# Shaping a minibinder against the sheet of SecB

The chemical problem on SecB, a bacterial protein-export chaperone, was to satisfy several kinds of surface at once. The site offered a β-strand edge with backbone groups free to pair, hydrophobic side chains beside a helix, and a sheet face scattered with charges. The effects described here, like the structures, were calculated and not measured by experiment.

Target sequence: MAKKETEQQPQNGQPASGAPLQIYAQYIKDLSFENPNSPESLLSNWDRPETHIEVNIQYRPLKEATNAENTYEVLLLFRIEAKNKEKDKTAFIIELAYGATVALGNIPEEHTEPVLMVEVPKVLFPFAREIIATASHQGGFPTLYMQPINFEGVYIQRLQQQQAEKGEGKNSDSKKTTAKA

Starting binder, 75 residues: QESVEEEPKEDHKERLKEMEKEGLVGFYIRINYDDGTYIYIWFFRDPEAGRREYERMKEERRERRRERRRERRRR

Predicted structure:
Amino acid sequence: MAKKETEQQPQNGQPASGAPLQIYAQYIKDLSFENPNSPESLLSNWDRPETHIEVNIQYRPLKEATNAENTYEVLLLFRIEAKNKEKDKTAFIIELAYGATVALGNIPEEHTEPVLMVEVPKVLFPFAREIIATASHQGGFPTLYMQPINFEGVYIQRLQQQQAEKGEGKNSDSKKTTAKA
Amino acid sequence: QESVEEEPKEDHKERLKEMEKEGLVGFYIRINYDDGTYIYIWFFRDPEAGRREYERMKEERRERRRERRRERRRR
């Protein structure tokens, strides 16, 4: 069964590339939980709150901080507000900045952004999801589990919208069609 | 007859539109789920815009907490 040892590095004939992605650290950069209307928000006469969720994906290079090329911080930023609609009052607010320090291997430059905007978030999201679930549960509310996010699909939609705006008559020729008088 | 769109009462949607007008956000996408929940996912045009938004989130939190402290102070 020694044939599996060749996976360390393909010798001859294969594009030599190490792991395309290494994660050096994962961390909570910032976490906040607010339950401003407790204990009333926990009484049985509060209906299940309506939840608003925003997610942002961002990254930045870290050459200066790490002395290493192709090193980045990837950050998932979550804003969650659960609000009792009938009472017009906040049940809870969760804000989470969950991050990772990553290094990219020898990959084509055009693949850098997809790795940082799709592959890294896919790895980080389950951890962030659990942090959010734990915070809501410890706050005394029914556990909030975020639905899965298709990061690849979201990224592809972003690219398609960018292409449609650039390559098709998207450039505003502000030509207004004034049809009939 | 009115078409009722259940938009959030918070200013998050308005905030995203303002940021988009200022060129800070390249795009945002709303995902709707069968249970009625939804998620806004947004992307900054560059890393500096993302950093400013993170700092803004923290400042907004600070303002909320100050406001609550003032409301709790009673005679």

In the starting model, the binder's second strand paired with target I53 and V55, its first strand reached toward the target helix carrying V154 and R158, and its second helix lay across the sheet. Each design introduced mutations into the parent, meaning the best binder so far, and was compared with it.

## The sheet face and the strand edge

In the R15A, R61E design, the predicted interaction with the target was greatly weakened. Binder R15, on the first helix, had formed a salt bridge with target E54, which alanine gave up. R61, on the second helix, had bridged target D30 and E95 and hydrogen-bonded to S32, whereas glutamate put a negative charge beside E95. Repulsion probably contributed, though neither mutation was tested alone.

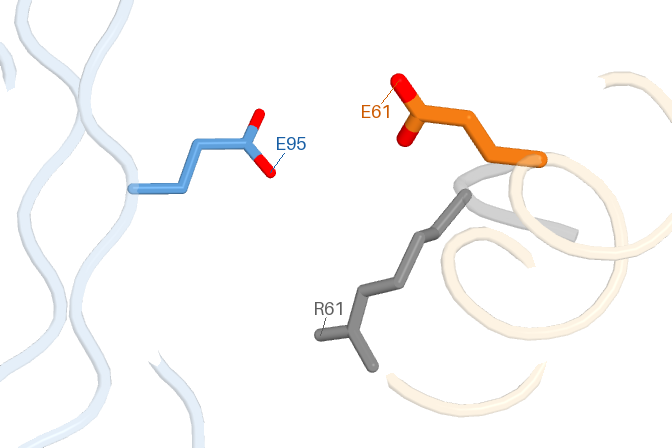
R61E near target E95, with the old binder laid onto the new pose, the old side chain in gray, the new in orange and the target in blue. These views use one predicted model apiece and draw its polar contacts as dashes; the text follows the consensus of the predictions, so the two can differ.

If I had to sum up the prediction for F27I with I39L in a word, it would be worse. On the first strand, I27 still lay against target R158 and Q161; on the second, L39 still met target I53, V55 and I149. Nearby, however, binder Y33 lost its hydrogen bond to the backbone of target P148, and binder D35 lost its bond to Q147.

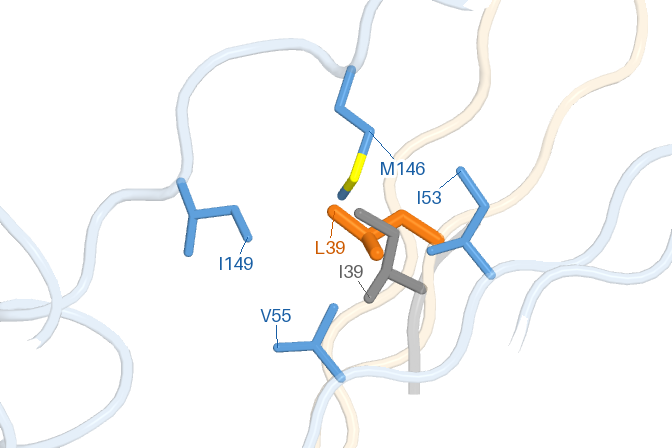
I39L among target I53, V55, M146 and I149.

The Y54Q design's modelled binding paralleled the parent's. The tyrosine, on the second helix, had covered target K29, D30, L77 and A97, while glutamine reached only L77. That broad aromatic contact apparently contributed less than its extent suggested.

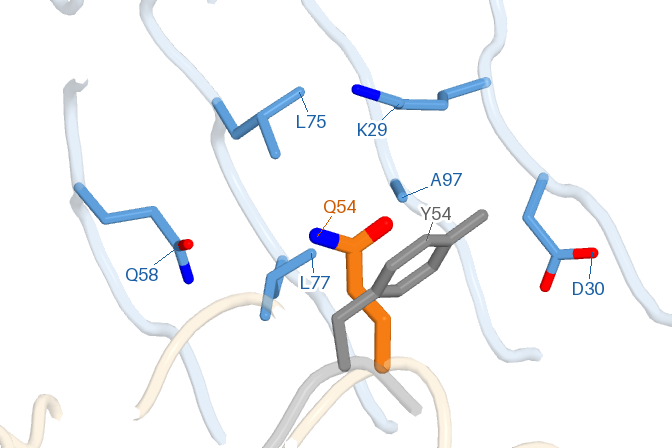
Y54Q with target K29, D30, Q58, L75, L77 and A97.

With I39L alone in the sequence, predicted affinity was lower. Leucine kept the same hydrophobic partners, and binder Y38 gained backbone hydrogen bonds to target T51 and I53, but the bonds to target Q147 and P148 went again. Isoleucine branches at its β-carbon and suits a strand, so I suspect that moving the branch outward altered how this end of the binder sat.

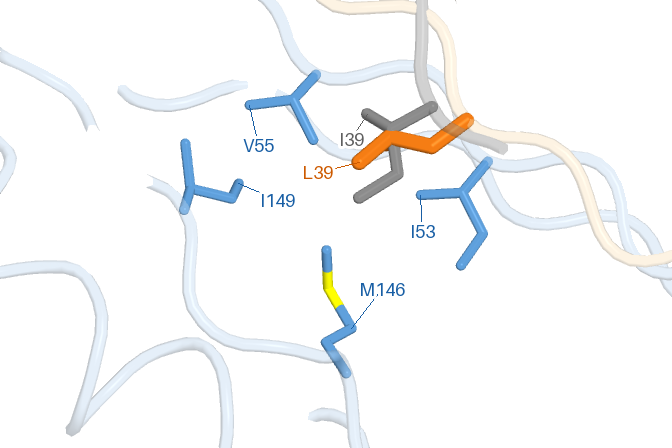
I39L beside target I53, V55, M146 and I149.

## The second helix and the loops

In the P47T, R64K design, the computed interaction was preserved. Binder position 47, early in the second helix, only grazed target Y59 with either side chain. R64 had formed salt bridges with target E34 and E95 and rested against I93; lysine held no lasting contact. Those bridges therefore seemed dispensable, at least with a positive charge still in place.

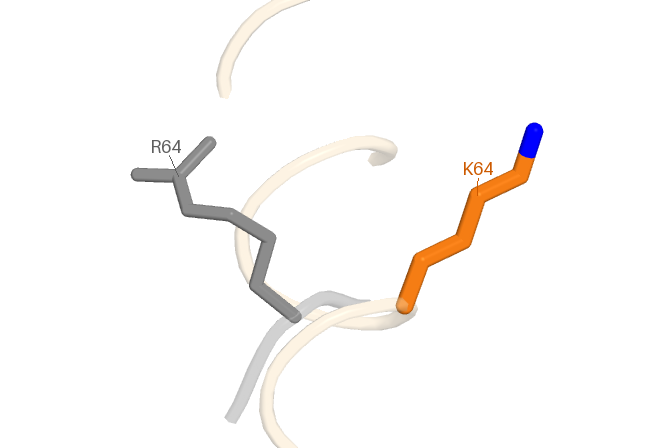
R64K, with the old binder laid onto the new pose and no target residue near enough to draw.

For R61N with R64Y, the predicted verdict was much worse. Both binder arginines had engaged the acidic patch of target D30, E34 and E95, and both replacements were uncharged. The model could no longer place the binder reliably, so I could not read new contacts, but lost charge complementarity was a reasonable explanation.

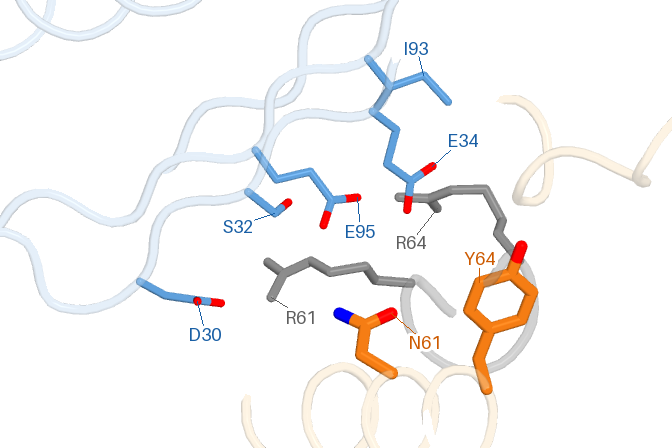
R61N and R64Y with target D30, S32, E34, I93 and E95.

The P8V, R61Y design was predicted to bind far less well than the parent, and its placement was also uncertain. Binder P8 sat in a loop with no persistent target contact, whereas tyrosine at 61 could not replace the salt bridges to target D30 and E95. That made R61Y the likelier cause, though an effect of P8V on the fold remained possible.

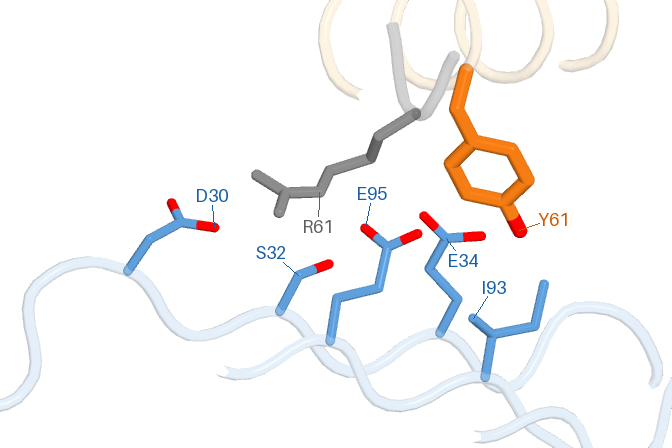
R61Y, laid onto the parent's pose, with target D30, S32, E34, I93 and E95.

Once F44V and R64Q were in the sequence, expected affinity was far lower, and no dependable binding position emerged. Binder F44, just past the second strand, had leaned on target N56. Valine shortened that side chain, while glutamine removed a charge facing target E34 and E95. Either could have been responsible, and the starting binder remained the parent.

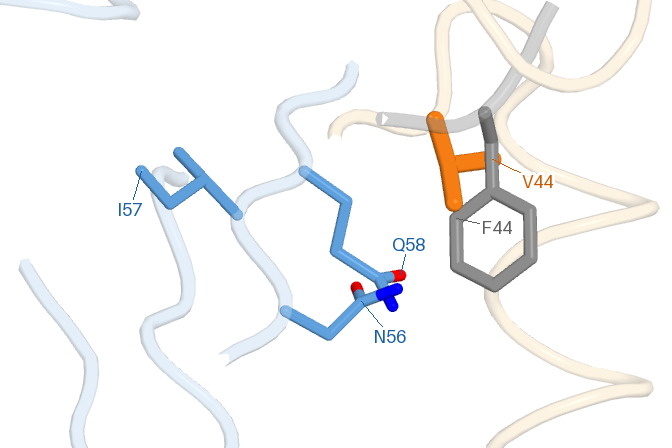
F44V near target N56, I57 and Q58.

## The binder strands and the target helix

In the F27Y, I29V design, the predicted interaction held level. Y27 kept the ring against target R158 and Q161, extended to Q162 and hydrogen-bonded to E165. V29, also on the first strand, retained target V154 and touched Q157. Binder H12 lost its hydrogen bond to target H52, and the added contacts brought no net benefit.

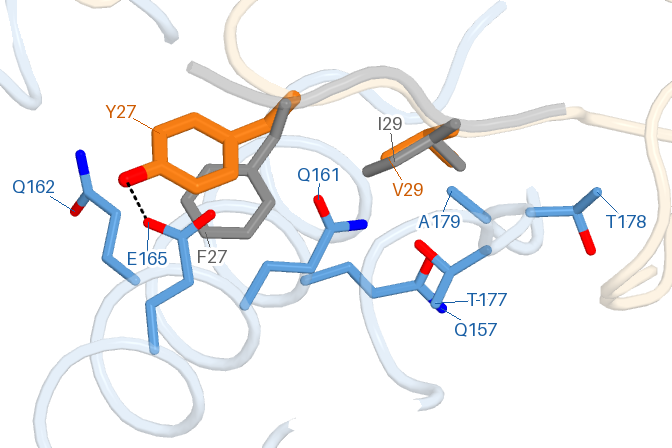
F27Y and I29V with target residues including Q157, Q161, Q162 and E165.

My word for the computed effect of I41M with R65G would be neutral. On the second strand, I41 had touched target I149 and V154, and the longer methionine also reached V55, I57 and F151. On the second helix, glycine gave up R65's bonds to target S32 and E34. A gain may have offset a loss, or both may have mattered little.

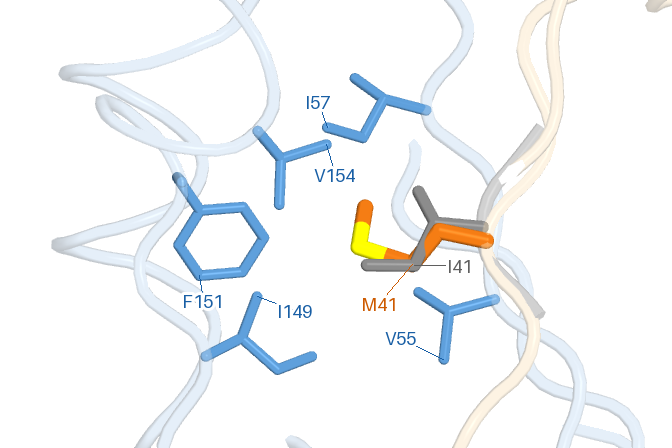
I41M among target V55, I57, I149, F151 and V154.

The F27A, I39L design roughly matched the parent in modelled binding. Alanine kept target R158 but lost Q161, and L39 retained its hydrophobic partners while the bonds to target Q147 and P148 disappeared once more. The binder shifted as a whole, which may have absorbed leucine's cost, but the contacts did not show why this pair escaped the earlier penalty.

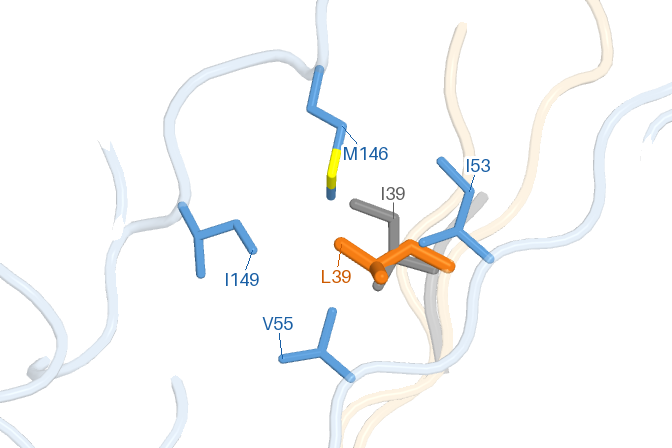
I39L with target I53, V55, M146 and I149.

With E2D and F27Y in the sequence, predicted affinity was higher, and this design became the parent. Binder position 2, in a loop, stayed clear of the target. Y27 kept the ring's contacts and added hydrogen bonds to target R158 and Q162, while binder R45 gained a salt bridge to target E165. A hydroxyl plausibly suited this polar helix surface, but F27Y had brought no gain alongside I29V, so I could not credit it alone.

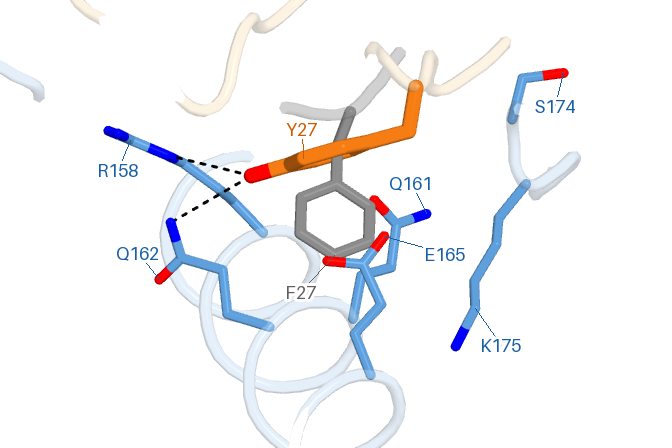
F27Y with target residues including R158, Q161, Q162 and E165.

In the I29Q, E53Y design, the modelled interaction was strengthened, and both mutations were carried forward. Q29 exchanged nonpolar contact with target V154 and Q157 for a hydrogen bond to Q157. On the second helix, binder E53 had sat near another acid, target E54; tyrosine removed that pairing and kept the contact with target L77. Either the new bond or relief of repulsion could have accounted for the gain.

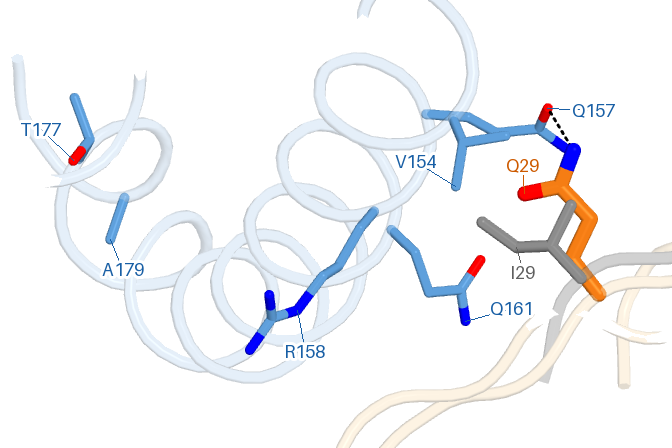
I29Q with target residues including V154, Q157, R158 and Q161.

## Along the target's edge strand

L16F was, in a word, neutral in the prediction. Leucine and phenylalanine, on the binder's first helix, both rested against target E54. The larger ring found no additional partner, and a carboxylate presumably offered it little.

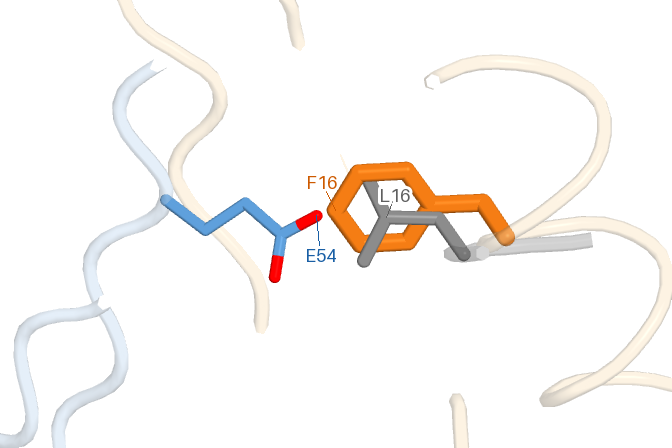
L16F beside target E54.

The W42L design was predicted to outperform the parent, and replaced it. Tryptophan, on the second strand, had lain against target N56 and hydrogen-bonded to it through the backbone. Leucine lost those contacts, kept the backbone pairing with target V55 and settled against E54. Binder I41 also gained contact with target I149, and binder G50 a backbone bond to Q58. This single mutation earned the credit, perhaps because less bulk let the surfaces fit together better.

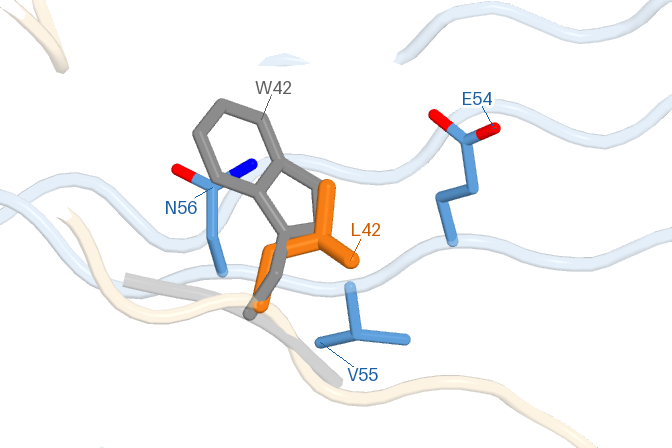
W42L with target E54, V55 and N56.

With H12Y and I41M in place, expected affinity was essentially unchanged. On the first helix, Y12 stayed against target H52 but lost histidine's hydrogen bond to E54. M41 added target F151 and V154 to isoleucine's contacts with V55 and I149. Again, methionine's longer reach came with no overall advantage.

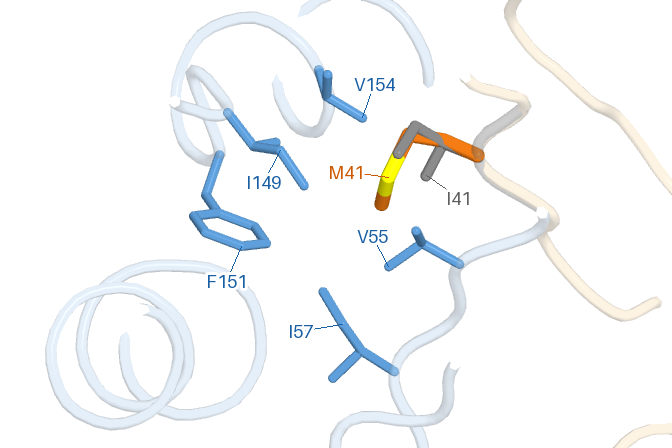
I41M with target V55, I57, I149, F151 and V154.

In the G50N design, the predicted interaction was maintained. Glycine, on the second helix, had hydrogen-bonded through its backbone to target Q58, and asparagine lay against that residue instead. This looked like an even exchange, and the parent was retained.

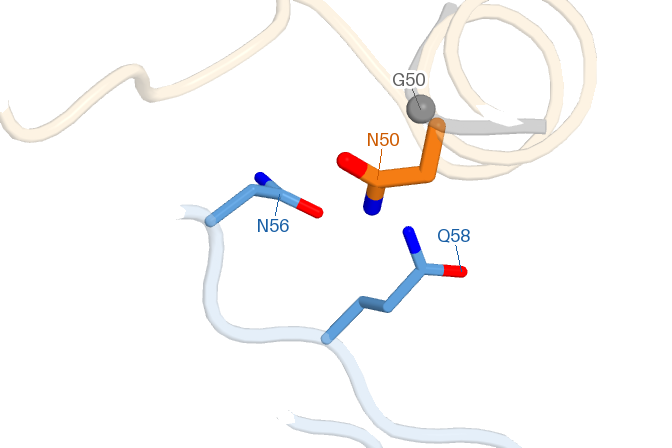
G50N near target N56 and Q58.

## What SecB asked of a binder

The best design was the one produced by W42L, which also carried E2D, F27Y, I29Q and E53Y. Its interface was confidently modelled, and its predicted binding was far better than the starting binder's.

Final sequence: QDSVEEEPKEDHKERLKEMEKEGLVGYYQRINYDDGTYIYILFFRDPEAGRRYYERMKEERRERRRERRRERRRR

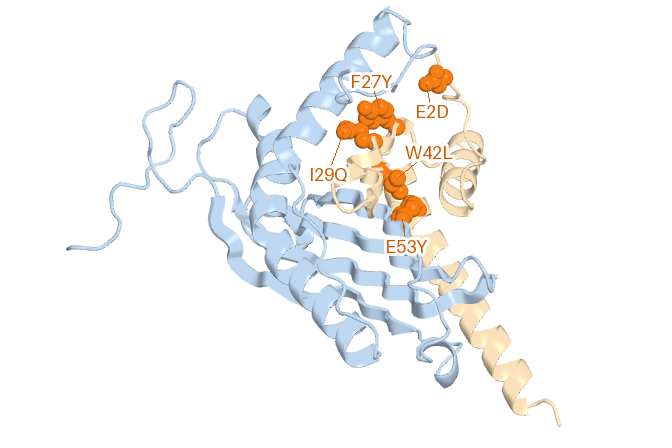
The final complex, with the target in pale blue, the binder in pale orange and the side chains changed from the start as orange spheres.

The predictions favored a binder strand paired through positions 40 and 42 with target I53 and V55, with hydrophobic side chains at 39, 41 and 43 facing the surface around target I149 and V154. Isoleucine was the safer choice at 39, accompanying the hydrogen bonds from binder Y33 and D35 to target P148 and Q147. Leucine beat tryptophan at 42.

Across the sheet, they favored arginine at binder 61, facing target D30 and E95, and a positive charge at 64, although these positions were only ever changed in paired mutations. Toward the target helix, polar groups at 27 and 29, as tyrosine and glutamine, featured in the improved designs, as did an uncharged tyrosine at 53.

The models argued against placing acids beside target E54 or E95, and against stripping positive charge from binder 61 and 64. Extra bulk at binder 12, 16, 41 or 50 brought no predicted gain in the designs tried.